Mutating a minibinder against OsmC

The surface this binder covers on the bacterial osmotically inducible protein OsmC is mostly helical. Two stretches of helix present aliphatic side chains among charged ones, and the target's N-terminus lies close by. The binder has 76 residues and meets this surface mainly through its third helix. All structures and binding effects here are computed rather than measured, and they may be mistaken.

Target sequence: MVRINLQYEGDLRVRAEHAPSGVTLKTDAPVDNQGKAASFSPTDLVATGLGSCMAASMGIVARREGIDLKGMSIEVNKIMSQDPPRRIDTLEVELKIPTRPDSDKIALLEETALHCPAAKSIHPQIKMKVNFHWGT

Starting binder sequence: GKEPFSLDAVLADARRRLRRAFKKLEGKDHDDEVALRIFDRVMDRLYDRFDIGDDEADEVHALVFSTNFYTRKAYR

In the starting model, binder Ala62, Leu63 and Ser66 lie along the target stretch bearing Ile60, Val61 and Arg64, while binder His61, Phe65 and Phe69 face the stretch from Ala107 to Pro117. Binder Tyr70 reaches both. Each candidate is a mutation of the incumbent, the best design so far, and is compared with it.

Candidate 1 is Asp13Glu, in the binder's first helix. With this mutation, the binder is predicted to grip the target about the same. The side chain gains a methylene and keeps its negative charge, and neither version makes steady contact with OsmC. The starting design remains the incumbent.

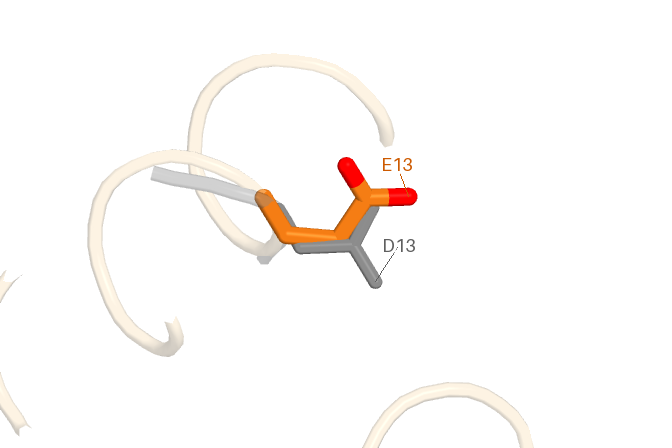
Asp13Glu, with the old side chain in gray and the new in orange; target residues, blue in these close-ups, are too distant to appear here. Dashes in these pictures mark polar contacts in a single prediction; the description keeps to bonds found in a majority of the models.

Candidate 2 is Leu36Val, in the second helix. Predicted target engagement is comparable to the incumbent's. Leucine rests against target His115, whereas the shorter valine only grazes His115 and Lys120. The fuller packing therefore seems to contribute little. Leucine stays.

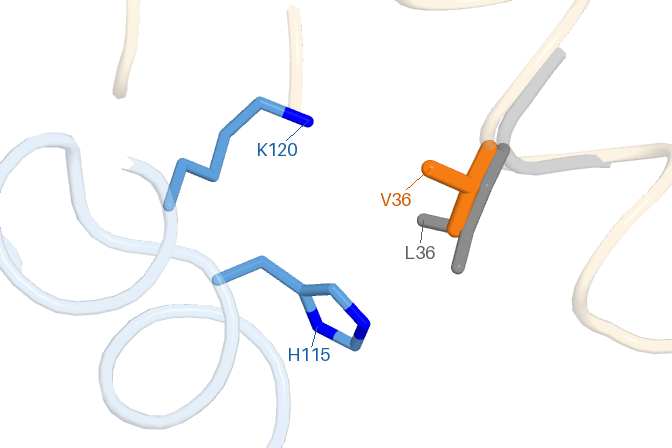
Leu36Val, shown with target His115 and Lys120.

Candidate 3, Asn68Tyr in the third helix, yields a binder expected to grip the target far more firmly than the incumbent. Neither the asparagine nor the tyrosine has a steady partner on the target, so the contacts do not explain the gain. Tyrosine may suit the helix better or pack within the binder, steadying the neighboring interface residues, but this is conjecture. The Tyr68 design becomes the incumbent.

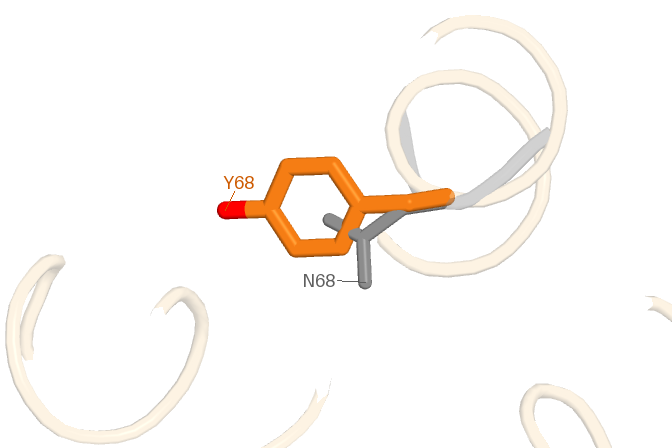
Asn68Tyr, with no target residue near enough to draw.

Candidate 4 is Leu63Tyr, also in the third helix. With it, the binder is predicted to grip the target far worse. Tyrosine still lies against target Ile60 and Arg64, as leucine does, but binder Ser66 loses its packing against target Val61. A plausible reading is that the larger, rigid ring props this part of the helix away from the surface. Leu63 is retained.

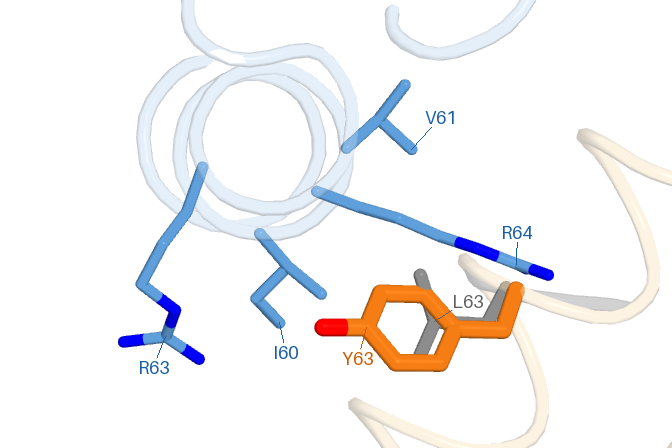
Leu63Tyr, shown with target Ile60, Val61, Arg63 and Arg64.

Candidate 5 is His61Val, in the third helix. Modelled engagement is reduced relative to the incumbent. In the incumbent, the histidine hydrogen bonds to the backbone of target His115 and sits against Pro117 and Lys120. Valine keeps none of this, probably because it is too short to reach and has no polar side-chain atom to offer the backbone. The mutation is dropped.

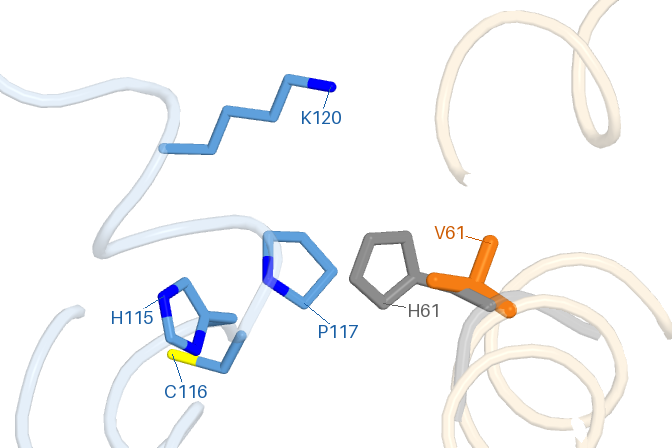
His61Val, shown with target His115, Cys116, Pro117 and Lys120.

Candidate 6, Asp40His in the second helix, gives a binder computed to hold the target less firmly than the incumbent. Aspartate forms a salt bridge with target Lys120, while histidine merely leans on that lysine. Histidine is mostly uncharged at neutral pH, so the result suggests that the negative charge is what counts here. Asp40 stays.

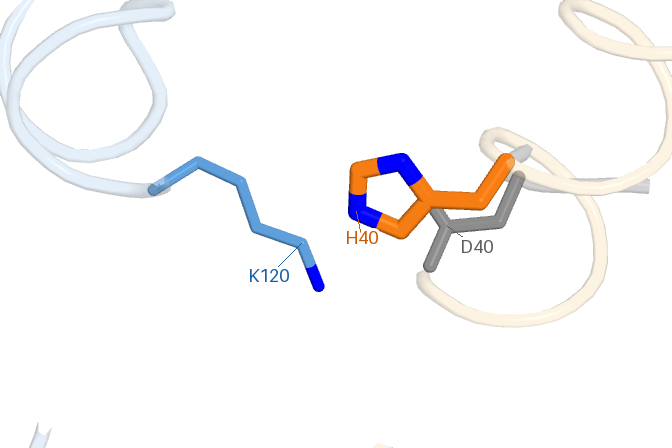
Asp40His, shown with target Lys120.

Candidate 7 is Ser66Arg, in the third helix. With this mutation, the binder is predicted to grip the target better. Serine touches only target Val61. Arginine keeps that contact, extends to target Arg64 and Leu108, and forms a salt bridge with Glu65. It also brings its positive charge close to that of Arg64, but the added packing and the ion pair appear to outweigh the repulsion. The incumbent now carries both Tyr68 and Arg66.

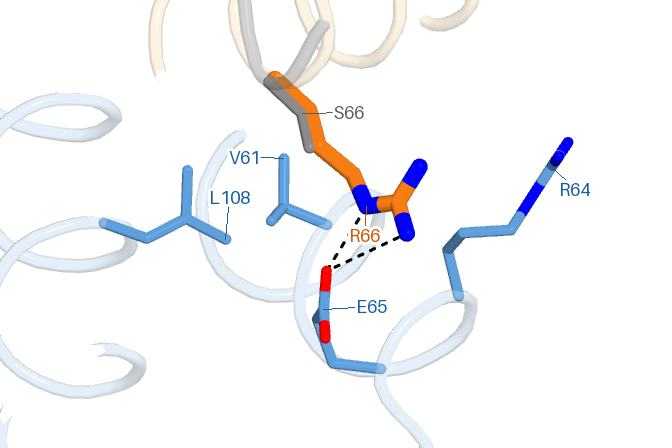
Ser66Arg, shown with target Val61, Arg64, Glu65 and Leu108.

Candidate 8 is Leu11Asp, in the first helix. Its predicted effect is weaker engagement than the incumbent's. Leucine only brushes target Arg64, and aspartate makes no lasting contact, despite having the complementary charge. So faint a contact hardly accounts for the loss, and leucine may instead be supporting the binder's own fold. The incumbent stands.

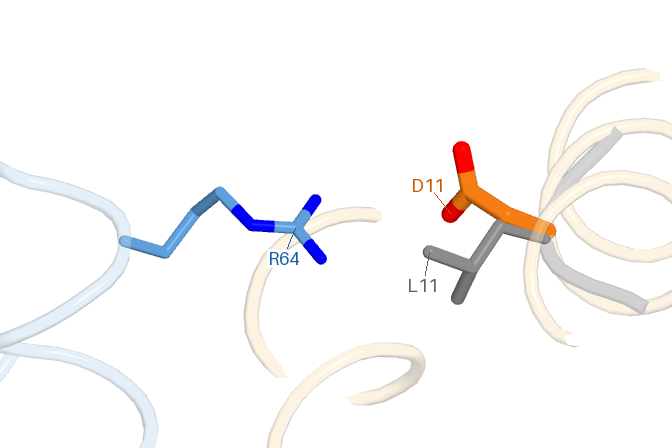
Leu11Asp, shown with target Arg64.

Candidate 9, Phe65Ala in the third helix, yields a binder expected to grip far less firmly than the incumbent. The phenyl ring lies across target Glu111, Thr112 and His115, and alanine's methyl group reaches none of them. Binder His61 picks up contact with target Lys120, which is apparently poor compensation for the surface the ring covers. Phe65 is kept.

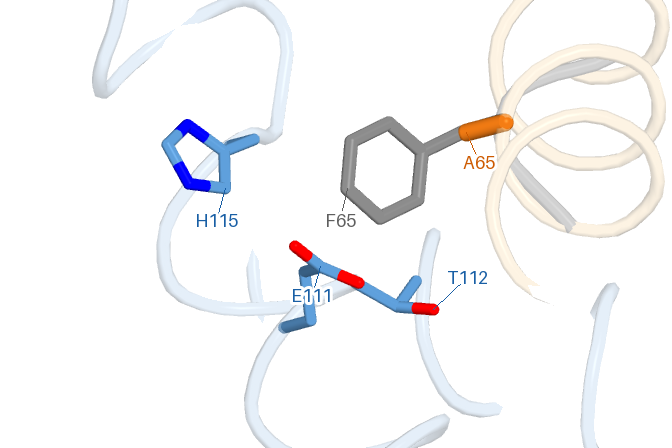
Phe65Ala, shown with target Glu111, Thr112 and His115.

Candidate 10 is Asp55Ser, early in the third helix. With it, the modelled grip is about the same. Although neighboring binder Asp54 meets the target's N-terminus, neither aspartate nor serine at position 55 engages OsmC steadily, and the charge seems dispensable. The incumbent is unchanged.

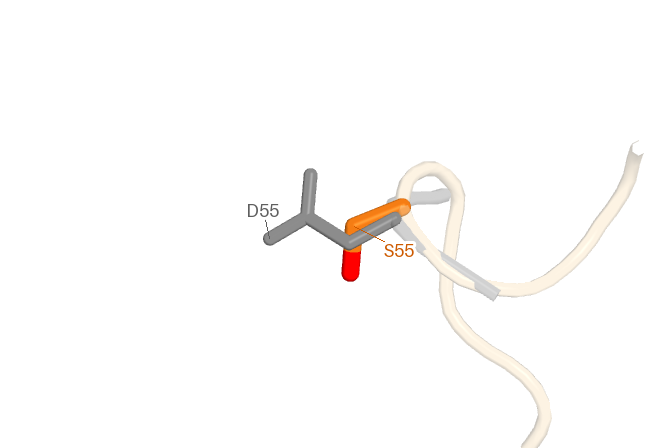
Asp55Ser, with no target residue close enough to show.

Candidate 11 is Arg49Lys, in the second helix. Computed engagement is on a par with the incumbent's. One long, positively charged side chain replaces another, and neither has a stable contact with the target. The mutation is not carried forward.

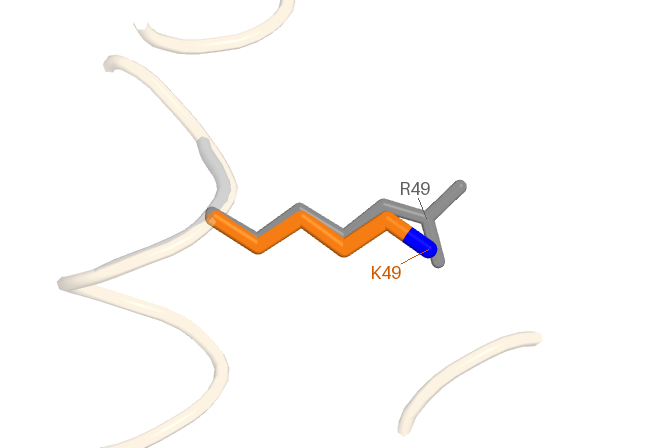
Arg49Lys, with no target residue within drawing distance.

Candidate 12, Arg16Ala in the first helix, produces a binder predicted to hold the target about as firmly as the incumbent. This removes a charge and most of a side chain, yet there is no persistent target contact before or after. Even a sizable chemical change can apparently pass unnoticed at such a position. Arg16 stays.

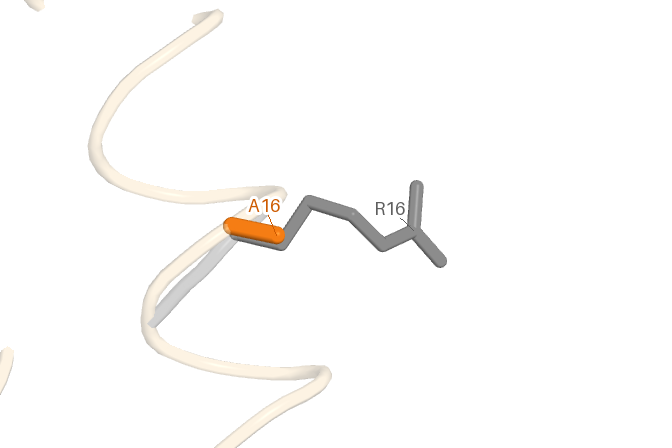
Arg16Ala, with no target residue near enough to appear.

Candidate 13 is Val34Glu, in the second helix. With this mutation, the binder is expected to grip about the same. Neither the branched, nonpolar valine nor the acidic glutamate settles against the target, so the new charge finds no partner there. The incumbent stands.

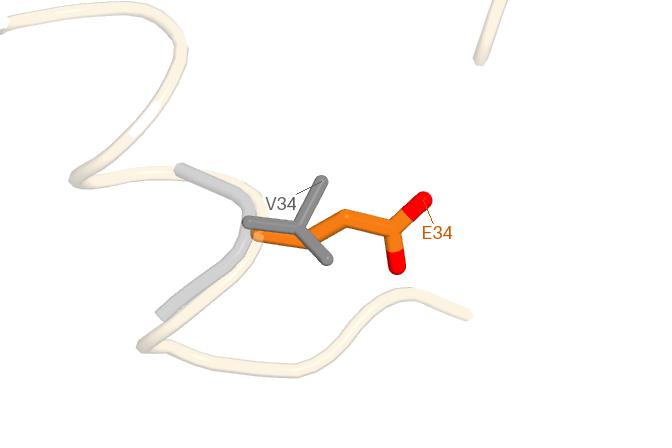
Val34Glu, with no target residue close enough to draw.

Candidate 14 is Phe65His, in the third helix. Predicted engagement falls far below the incumbent's. Phenylalanine covers target Glu111, Thr112 and His115, but the histidine variant cannot be placed reliably on the target, so its contacts are unknown. Taken with the alanine result, this suggests that the site needs a large nonpolar face, which a smaller, polar ring does not supply. Phe65 remains.

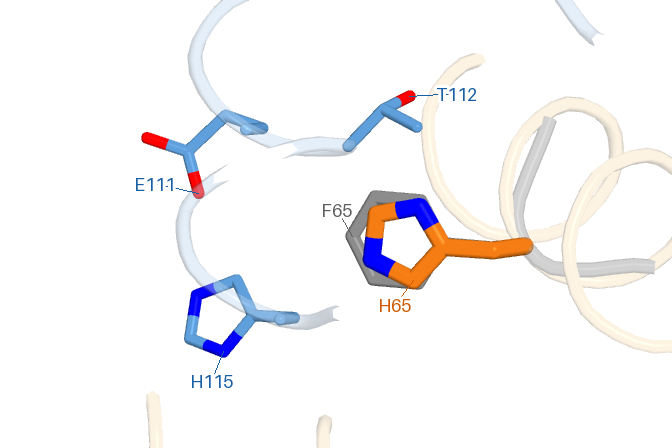
Phe65His, laid onto the earlier design's pose, with target Glu111, Thr112 and His115.

Candidate 15, Leu11Pro in the first helix, yields a binder computed to grip far less firmly than the incumbent. The light touch on target Arg64 disappears. Elsewhere, binder Asp54 gains a hydrogen bond to the backbone of target Val2, and binder Arg66 gains packing against target Glu65, so the contacts do not explain the drop. Proline lacks the backbone amide hydrogen that a helix relies on, and it probably disrupts the fold beyond the simple loss of leucine. The mutation is discarded.

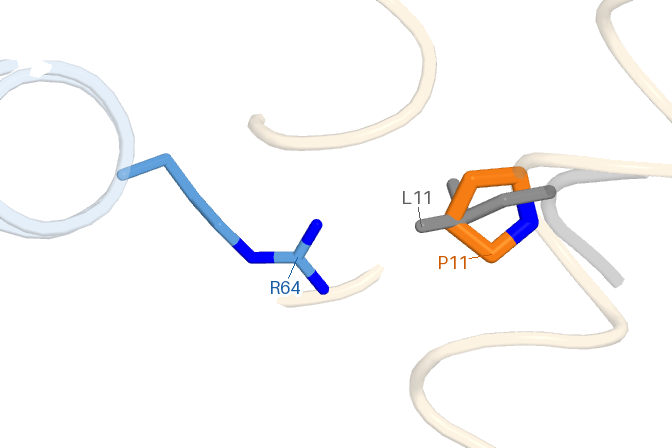
Leu11Pro, shown with target Arg64.

Candidate 16 is Leu11Arg, at the same position. With it, the binder is predicted to grip the target worse. Leucine's glancing contact gives way to a positive charge near target Arg64. Repulsion may contribute, but aspartate also loses ground here with the opposite charge. The inference that fits all three replacements is that the binder benefits from a nonpolar, helix-forming residue at this position. Leu11 stays.

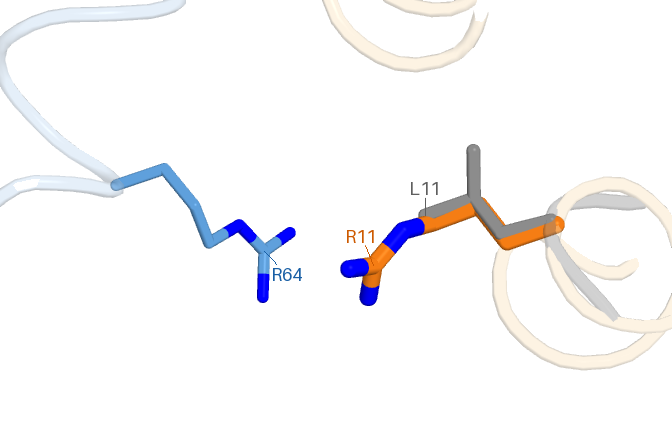
Leu11Arg, shown with target Arg64.

Candidate 17 is Phe69Lys, in the third helix. Modelled engagement is greatly reduced relative to the incumbent. Phenylalanine sits against target Ala107, Leu108 and Glu111, while the lysine variant has no trustworthy bound arrangement from which to read contacts. A flexible, charged chain probably covers this largely nonpolar patch poorly, even with a glutamate nearby. Phe69 is retained.

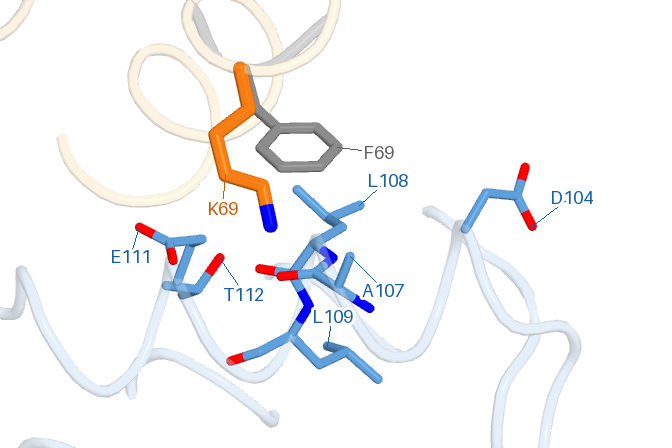
Phe69Lys, laid onto the earlier design's pose, with target Asp104, Ala107, Leu108, Leu109, Glu111 and Thr112.

Candidate 18, Phe69Tyr at the same position, gives a binder predicted to grip about as firmly as the incumbent. Tyrosine preserves the packing against target Ala107, Leu108 and Glu111. The aromatic ring seems to be the useful feature, and the added hydroxyl brings no evident benefit or cost. The incumbent keeps phenylalanine.

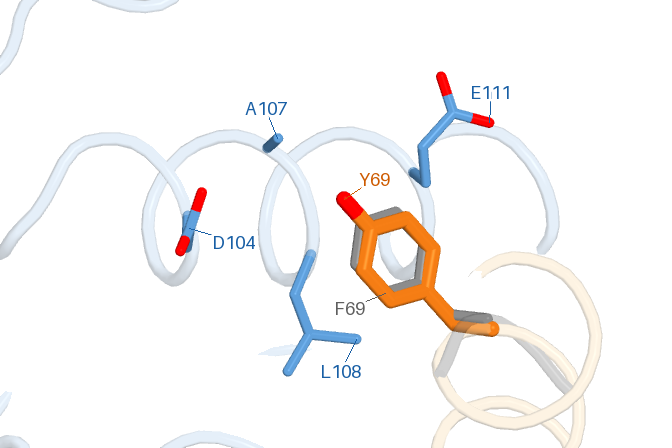
Phe69Tyr, shown with target Asp104, Ala107, Leu108 and Glu111.

The best design overall is candidate 7, which carries Asn68Tyr and Ser66Arg. It is predicted to bind far better than the starting design, and its interface is modelled with confidence.

Final binder sequence: GKEPFSLDAVLADARRRLRRAFKKLEGKDHDDEVALRIFDRVMDRLYDRFDIGDDEADEVHALVFRTYFYTRKAYR

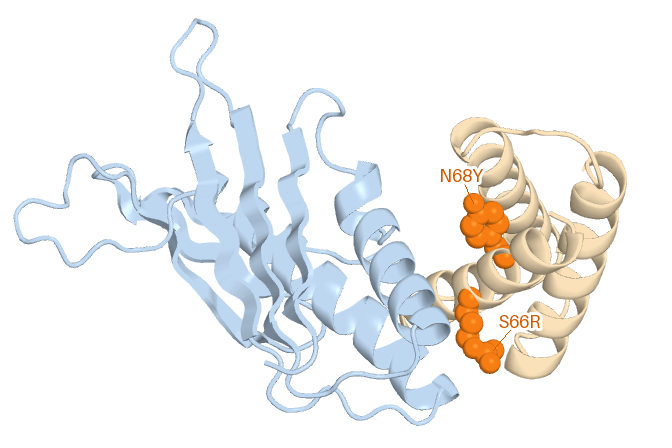
The whole final complex, with the target in pale blue, the binder in pale orange, and the side chains changed by Ser66Arg and Asn68Tyr as orange spheres.

Against this surface of OsmC, the predictions favor a binder helix that lays aromatic rings along the target's Ala107 to His115 stretch, with phenylalanine at binder position 65 and phenylalanine or tyrosine at 69. They prefer leucine to tyrosine at 63, against target Ile60 and Arg64, and arginine to serine at 66, where a long chain can pack against target Val61 and Leu108 while pairing with Glu65. They also favor histidine at 61, for the backbone of target His115, and aspartate at 40, for target Lys120. Binder Asp54 meets the target's N-terminus, Ala62 rests on target Ile60, and Tyr70 hydrogen bonds to target Glu65 and Lys105, though no mutation tests these positions.

The predictions also favor tyrosine at 68 and leucine at 11, possibly for the sake of the binder's own structure, so a position with little target contact is not necessarily free to change. The mutations tried at 13, 16, 34, 36, 49 and 55 make little computed difference. What the predictions advise against is a small or polar residue at 65, lysine at 69, a bulky ring at 63, loss of the hydrogen bond at 61 or the salt bridge at 40, and a charge or proline at 11.